# Mutating a minibinder against a Trypanosoma calpain-like protein

Our target is a putative calpain-like cysteine peptidase from Trypanosoma.

Target sequence: MGCGSSKSKTKADDFVNGRPSDSFPYDEIRKCTERDNGLLFRLVSGDRKQWAFYNDSKTYEFHITVYFSSHSRVEPLGDTTVVRDPTDGRLVAKTIVYPCLTELFVQGDIDGFDAEYQAVVLTEEYKRKKAEMKSKKHAAQANDDLE

Starting binder: QRRGRSRAEREREARREILVIRFISAMAKFDRRLEAEGASLSQEEKNRRYREFLEEFARENGLSAEEIDEVVDDWLAQ

In silico complex, binder last:
Amino acid sequence: MGCGSSKSKTKADDFVNGRPSDSFPYDEIRKCTERDNGLLFRLVSGDRKQWAFYNDSKTYEFHITVYFSSHSRVEPLGDTTVVRDPTDGRLVAKTIVYPCLTELFVQGDIDGFDAEYQAVVLTEEYKRKKAEMKSKKHAAQANDDLE
Amino acid sequence: QRRGRSRAEREREARREILVIRFISAMAKFDRRLEAEGASLSQEEKNRRYREFLEEFARENGLSAEEIDEVVDDWLAQ
């Protein structure tokens, strides 16, 4: 019965807002947060030995920290940082996944992990930076005109 | 009844909404990277980095030149 089916995949209708990137060929997907509508997904490609994360929220950035066992051998992908924790020898991998994006995380052989996920609301600081960038664009154009 | 065309229009609208959200997120990521380096970059270099970002975003999402312009306009109008 279960031996002939595909690996554990979340059905497409579990996504509320968007879809993971088609460029990541996952064969396994899991919800990272059981509460709060399950808006963060971990994508696994067994063939590539890769993990990625997909953020299905519209308004939260997820700060992701995964502590891989000292037996694990992982390399960072994308913007992920991986450093060895000198206190317990685990590899600590961190990244941030913004709304509706899929981010590559790590590649390698994983032999155990603990994960922490923190949702952070995109702040008025982001909106302020948008206005700043818009203002800089206008100032550059005015400079060209005057000089 | 013209419900089939209305359904197609709703689907296109939904895709566009998702696209704008992806753009806002990609922009936040771009801003963060640029902020890490931006104190030493001239405005001209920042503008070039922004153009490269737009081209990459359009390529990654299969957007025409008109479509990326619309996404940017929608973002700036919010």
């Amino acid at each position: 019965m279960g031996c002939g089916s595909s690996k554990s995949k979340t059905k497409a209708d579990d996504f509320v807002n968007g879809r993971p990137s088609d460029s990541f060929p996952y064969d396994e997907i899991r919800k990272c947060t059981e509460r709060d509508n399950g808006l963060l997904f971990r994508l696994v490609s067994g063939d590539r030995k890769q993990w990625a994360f997909y953020n299905d929220s519209k308004t939260y950035e997820f700060h992701i920290t995964v502590y891989f066992s000292s037996h694990s051998r992982v390399e960072p992908l994308g913007d992920t940082t991986v450093v060895r924790d000198p206190t317990d020898g685990r590899l600590v991998a961190k990244t941030i996944v913004y709304p509706c994006l899929t981010e590559l995380f790590v590649q390698g052989d994983i032999d155990g992990f603990d994960a922490e996920y923190q949702a952070v609301v995109l702040t008025e600081e982001y909106k302020r930076k948008k206005a700043e960038m818009k203002s800089k664009k206008h100032a550059a154009q005015a400079n060209d005109d005057l000089e | 009844q013209r419900r089939g065309r209305s359904r197609a229009e709703r689907e296109r609208e939904a895709r566009r909404e998702i696209l704008v959200i992806r753009f806002i997120s990609a922009m936040a990521k771009f801003d963060r990277r640029l902020e890490a380096e931006g104190a030493s970059l001239s405005q001209e270099e920042k503008n070039r980095r922004y153009r490269e970002f737009l081209e990459e975003f359009a390529r990654e999402n299969g957007l025409s030149a008109e479509e990326i312009d619309e996404v940017v306009d929608d973002w700036l109008a919010q």

Every structure and binding effect you will meet here is computed, and none has been measured.

## 1. R22->G and K29->H

If we made R22->G and K29->H in the starting binder, our first template, binding would probably be severely compromised. On the binder's first helix, R22 hydrogen-bonds to the backbone of target R19 and C100, while K29 forms a salt bridge with target E103. The variant cannot be placed reliably, and we cannot apportion blame between the mutations.

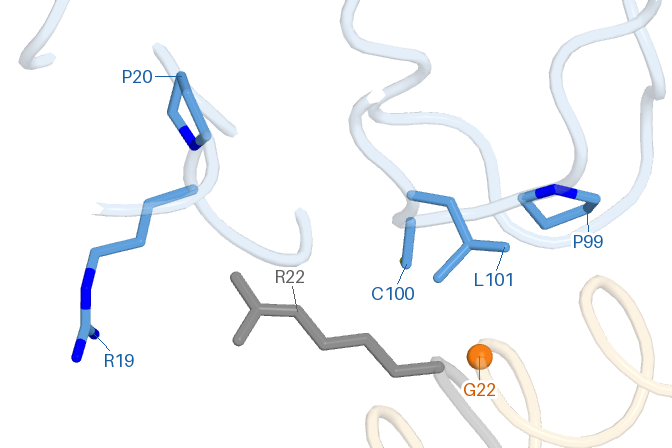
R22->G, with the old side chain gray, the new residue orange, and target R19, P20, P99, C100 and L101 blue. Dashes in these pictures mark polar contacts in a single prediction; the text follows the consensus of the predictions, so the two can differ.

## 2. I18->Q

For I18->Q, the prediction is much weaker binding than the template's. Isoleucine rests against target N17, and glutamine instead hydrogen-bonds to that loop residue's backbone. But the binder shifts, and its R22 loses the bond to target C100, so one new hydrogen bond seems to cost another.

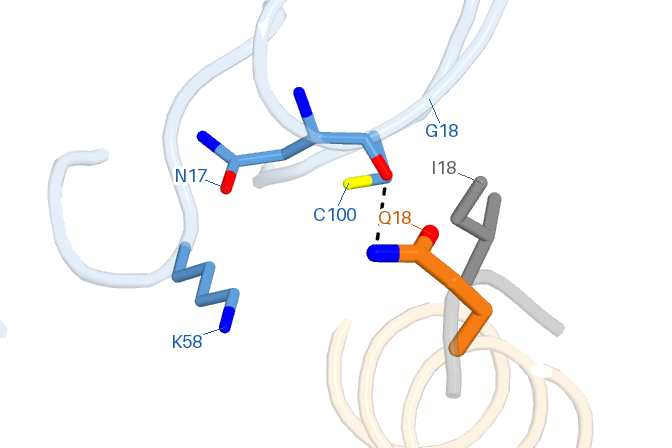
I18->Q beside target N17, G18, K58 and C100.

## 3. I21->Y

I21->Y leaves us with a far weaker predicted binder. Isoleucine nestles among target K58, P99 and C100, whereas the tyrosine variant finds no dependable placement. Perhaps that niche is too tight for an aromatic ring.

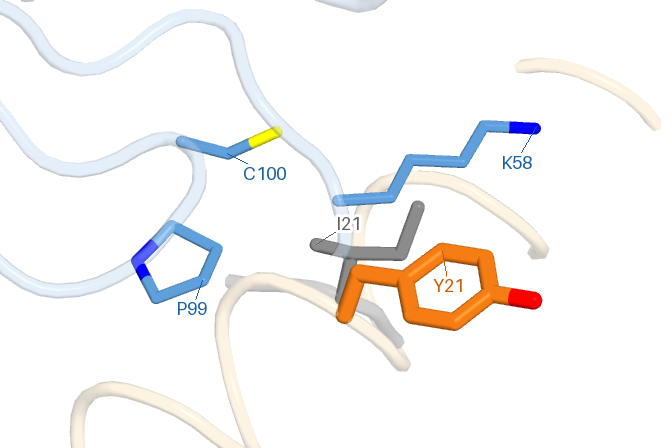
I21->Y, laid onto the template's pose, with target K58, P99 and C100.

## 4. R22->Q

With R22->Q, binding would probably improve. Glutamine gives up arginine's hydrogen bond to target R19, but keeps the bond to the C100 backbone and the packing against C100 and L101. A shorter, neutral side chain may serve this strand with less flexibility to lose. This variant becomes the template.

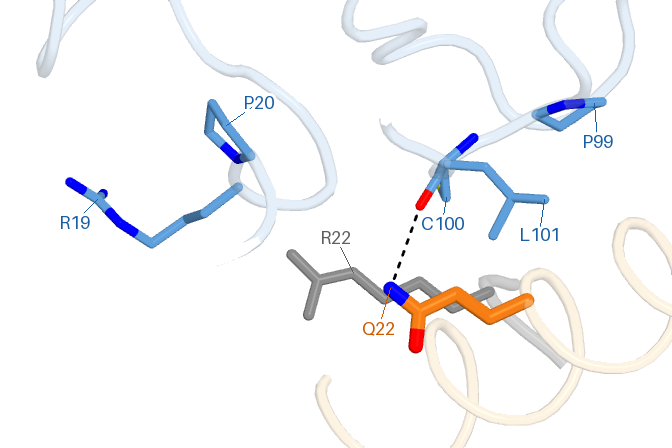
R22->Q with target R19, P20, P99, C100 and L101.

## 5. Q22->E

Now take Q22->E, where the computed call is greatly weakened binding. Glutamate holds no lasting contact, the binder moves, and its I21 and L76 slip off target P99 and K134, respectively. Why, when the shape is so similar? Glutamine and arginine can both donate a hydrogen bond to a backbone carbonyl, and charged glutamate cannot, which is plausibly the difference.

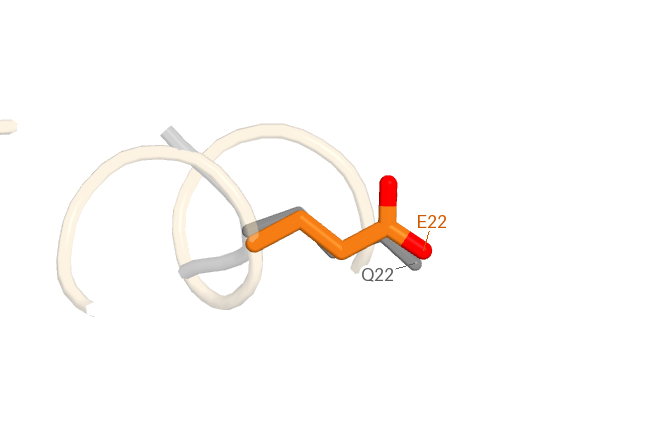
Q22->E, with the old binder laid onto the new pose and no target residue near enough to draw.

## 6. I18->R and L76->F

Together, I18->R and L76->F are expected to make a much weaker binder. In the template, I18 touches target N17 and C100, and L76, on the third helix, meets target K134. The variant's placement is too uncertain for us to read new contacts.

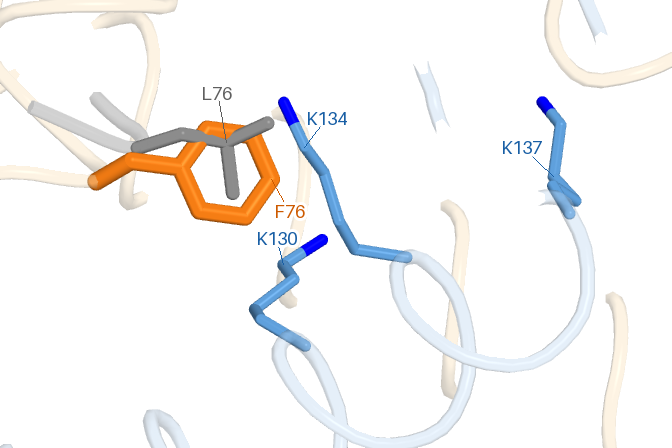
L76->F near target K130, K134 and K137.

## 7. A28->I and L76->F

If we paired A28->I with L76->F, binding would probably be strengthened. On the first helix, alanine reaches only target Y98, while isoleucine also reaches E125, Y126 and K129. Phenylalanine extends leucine's contact with target K134 to M133 and K137.

Both larger hydrophobic groups cover more of the target's helix, which may explain the gain, though neither is tested alone. We carry both forward. Since F76 is acceptable here, I18->R becomes the likelier culprit in the previous variant.

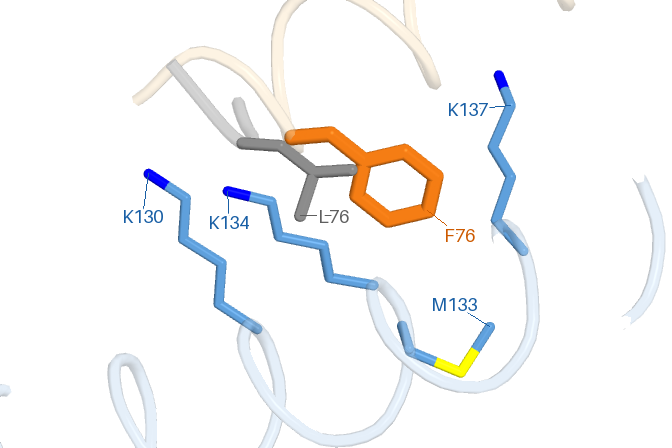
L76->F with target K130, M133, K134 and K137.

## 8. I28->L

For I28->L, predicted binding is about unchanged. Leucine meets the same target residues, Y98, E125, Y126 and K129, suggesting that the position of the branch matters little. The template keeps isoleucine.

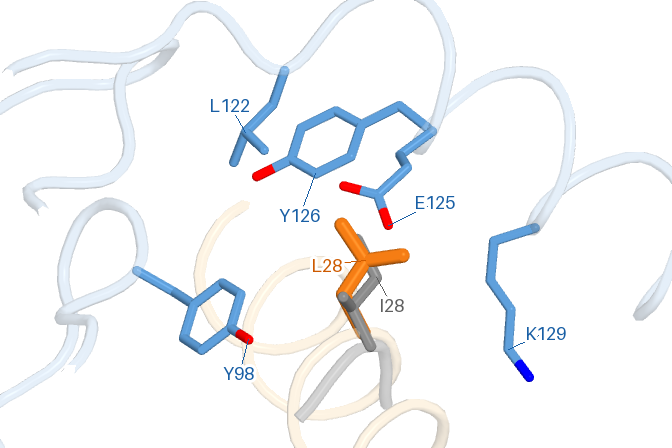
I28->L among target Y98, L122, E125, Y126 and K129.

## 9. K29->F and R32->T

K29->F with R32->T leaves a weaker binder in the prediction. On the first helix, K29 forms salt bridges with target D79 and E103; R32 does so with target E61 and E125, and hydrogen-bonds to Y98. Phenylalanine retains packing only, threonine just grazes target K129, and the binder shifts. Removing two positive charges from an acidic patch is the likely cost.

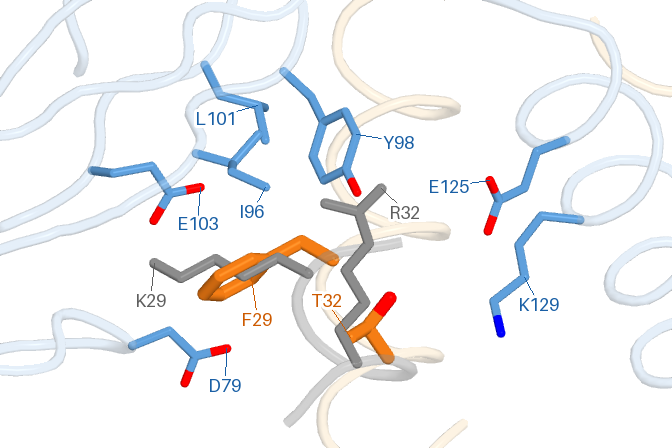
K29->F and R32->T with target D79, Y98, E103, E125 and K129.

## 10. S25->F and W75->Y

Were we to make S25->F and W75->Y, binding would probably suffer. Serine, on the first helix, hydrogen-bonds to the backbone of target P99; phenylalanine reaches target L122 and Y126 but loses that bond. On the third helix, tryptophan lies against target K129, K130 and M133, whereas tyrosine only brushes K130. Either loss could be responsible.

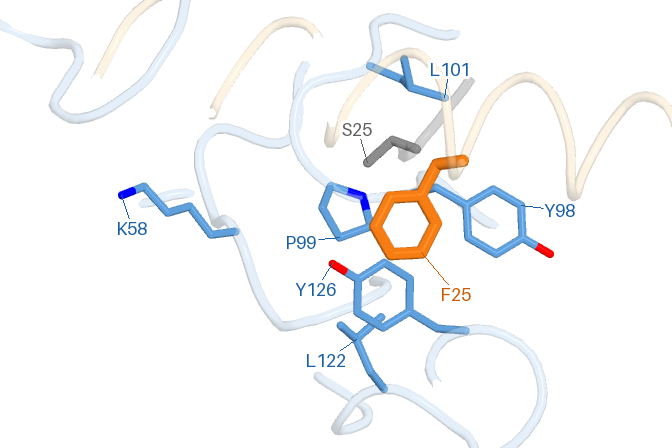
S25->F with target Y98, P99, L101, L122 and Y126.

## 11. D69->E

For D69->E, the computed call is improved binding, and we adopt this variant as the template. Aspartate, on the third helix, scarcely reaches target K137, and glutamate has no persistent partner. Binder I24 does gain packing against target K129, but the contacts do not really explain the result.

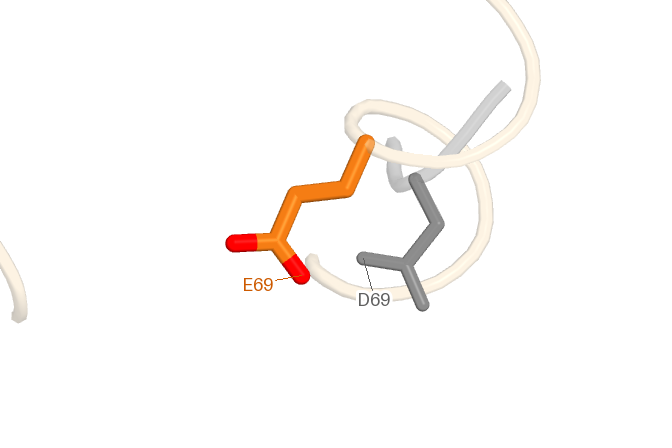
D69->E, with the old binder laid onto the new pose and no target residue within drawing range.

## 12. R32->F

R32->F gives us a binder predicted to be weaker. The ring leans on target K129, but arginine's salt bridges to E61 and E125 and its hydrogen bond to Y98 are gone, and the pose changes. Hydrophobic contact appears a poor substitute for that polar network.

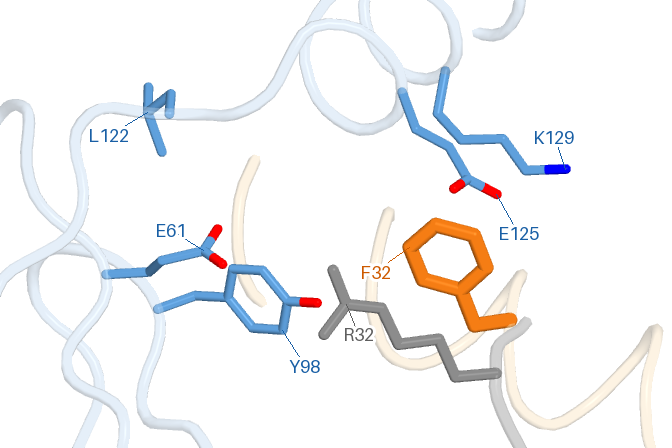
R32->F with target E61, Y98, L122, E125 and K129.

## 13. K29->W

If we introduced K29->W, binding would probably be compromised. Tryptophan still sits against target Y98 and even hydrogen-bonds to D79, but lysine's salt bridges to D79 and E103 disappear. This single mutation suggests that the charge itself matters here.

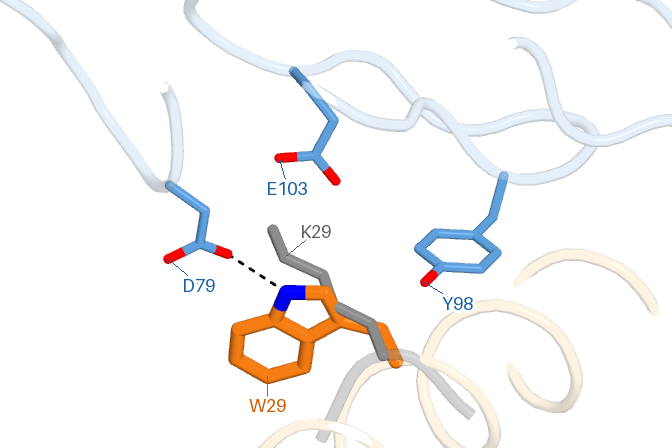
K29->W beside target D79, Y98 and E103.

## 14. A26->F

For A26->F, on the first helix, modelled binding falls below the template's. Both side chains merely skim target L101, so the ring adds bulk with little packing in return. Elsewhere, binder I18 leaves target G18 while binder I28 and K29 gain contacts, and no clear cause emerges.

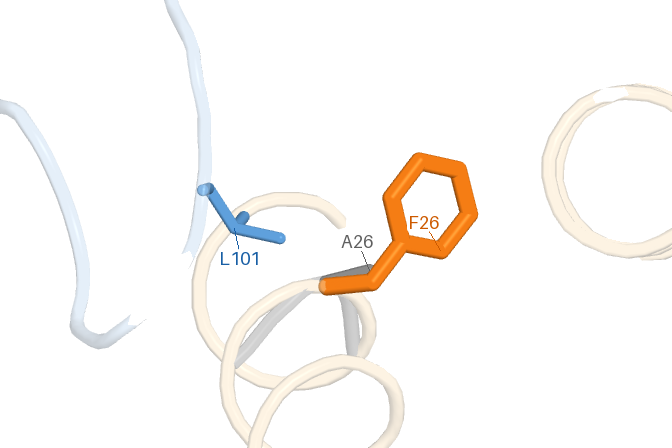
A26->F beside target L101.

## 15. R32->E

R32->E is expected to leave the binder weaker. Glutamate preserves a hydrogen bond to target Y98 but cannot pair with the acidic E61 and E125. Threonine and phenylalanine lose those salt bridges too, which points to positive charge as the missing ingredient.

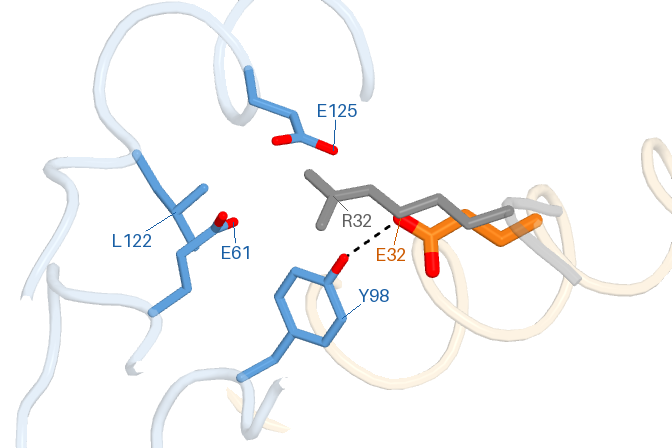
R32->E with target E61, Y98, L122 and E125.

## 16. S25->M

With S25->M, binding would probably be greatly weakened. Methionine stretches to target L122 and Y126 but loses serine's hydrogen bond to the P99 backbone. Binder I21 also comes off P99, and binder K29 loses its salt bridge to target D79. The phenylalanine variant gives up the same P99 interactions, so a small hydroxyl side chain seems to help seat the helix on this loop.

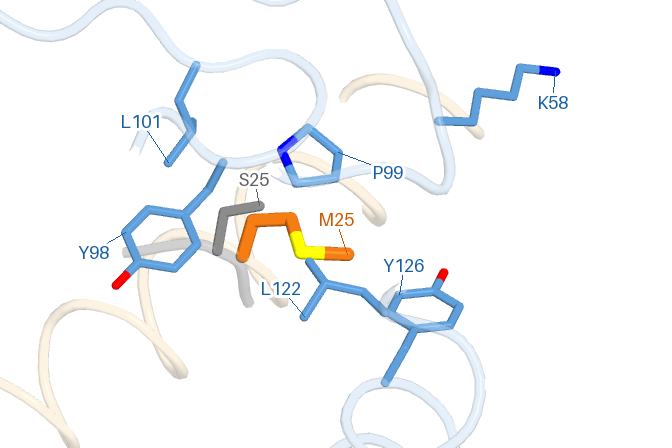
S25->M with target Y98, P99, L101, L122 and Y126.

## What this target wants

The best design carries R22->Q, A28->I, D69->E and L76->F, and is predicted to bind far better than the start, through a confidently modelled interface.

Final binder: QRRGRSRAEREREARREILVIQFISAMIKFDRRLEAEGASLSQEEKNRRYREFLEEFARENGLSAEEIEEVVDDWFAQ

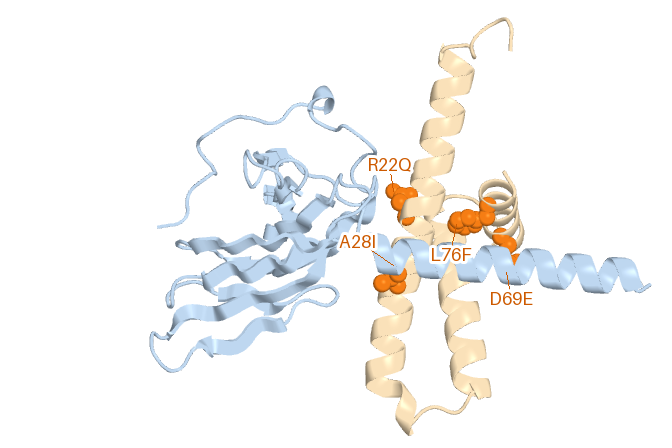
The final complex, with the target pale blue, the binder pale orange and side chains that differ from the start as orange spheres.

So what should you take away? The binder's first helix carries most of the interface. Against the target's loops and its strand at C100, the predictions favor isoleucine at binder positions 18 and 21, a neutral hydrogen-bond donor at 22 and a small serine at 25. Facing the target's acidic residues, they favor positive charges at 29 and 32. Along the target's helix, they favor isoleucine or leucine at 28 together with phenylalanine at 76. Glutamate is preferred at 69 for unclear reasons, and tryptophan remains the cautious choice at 75.

The predictions argue against glutamine at 18, glutamate at 22, bulky replacements at 21, 25 or 26, and trading the salt bridges at 29 and 32 for aromatic packing.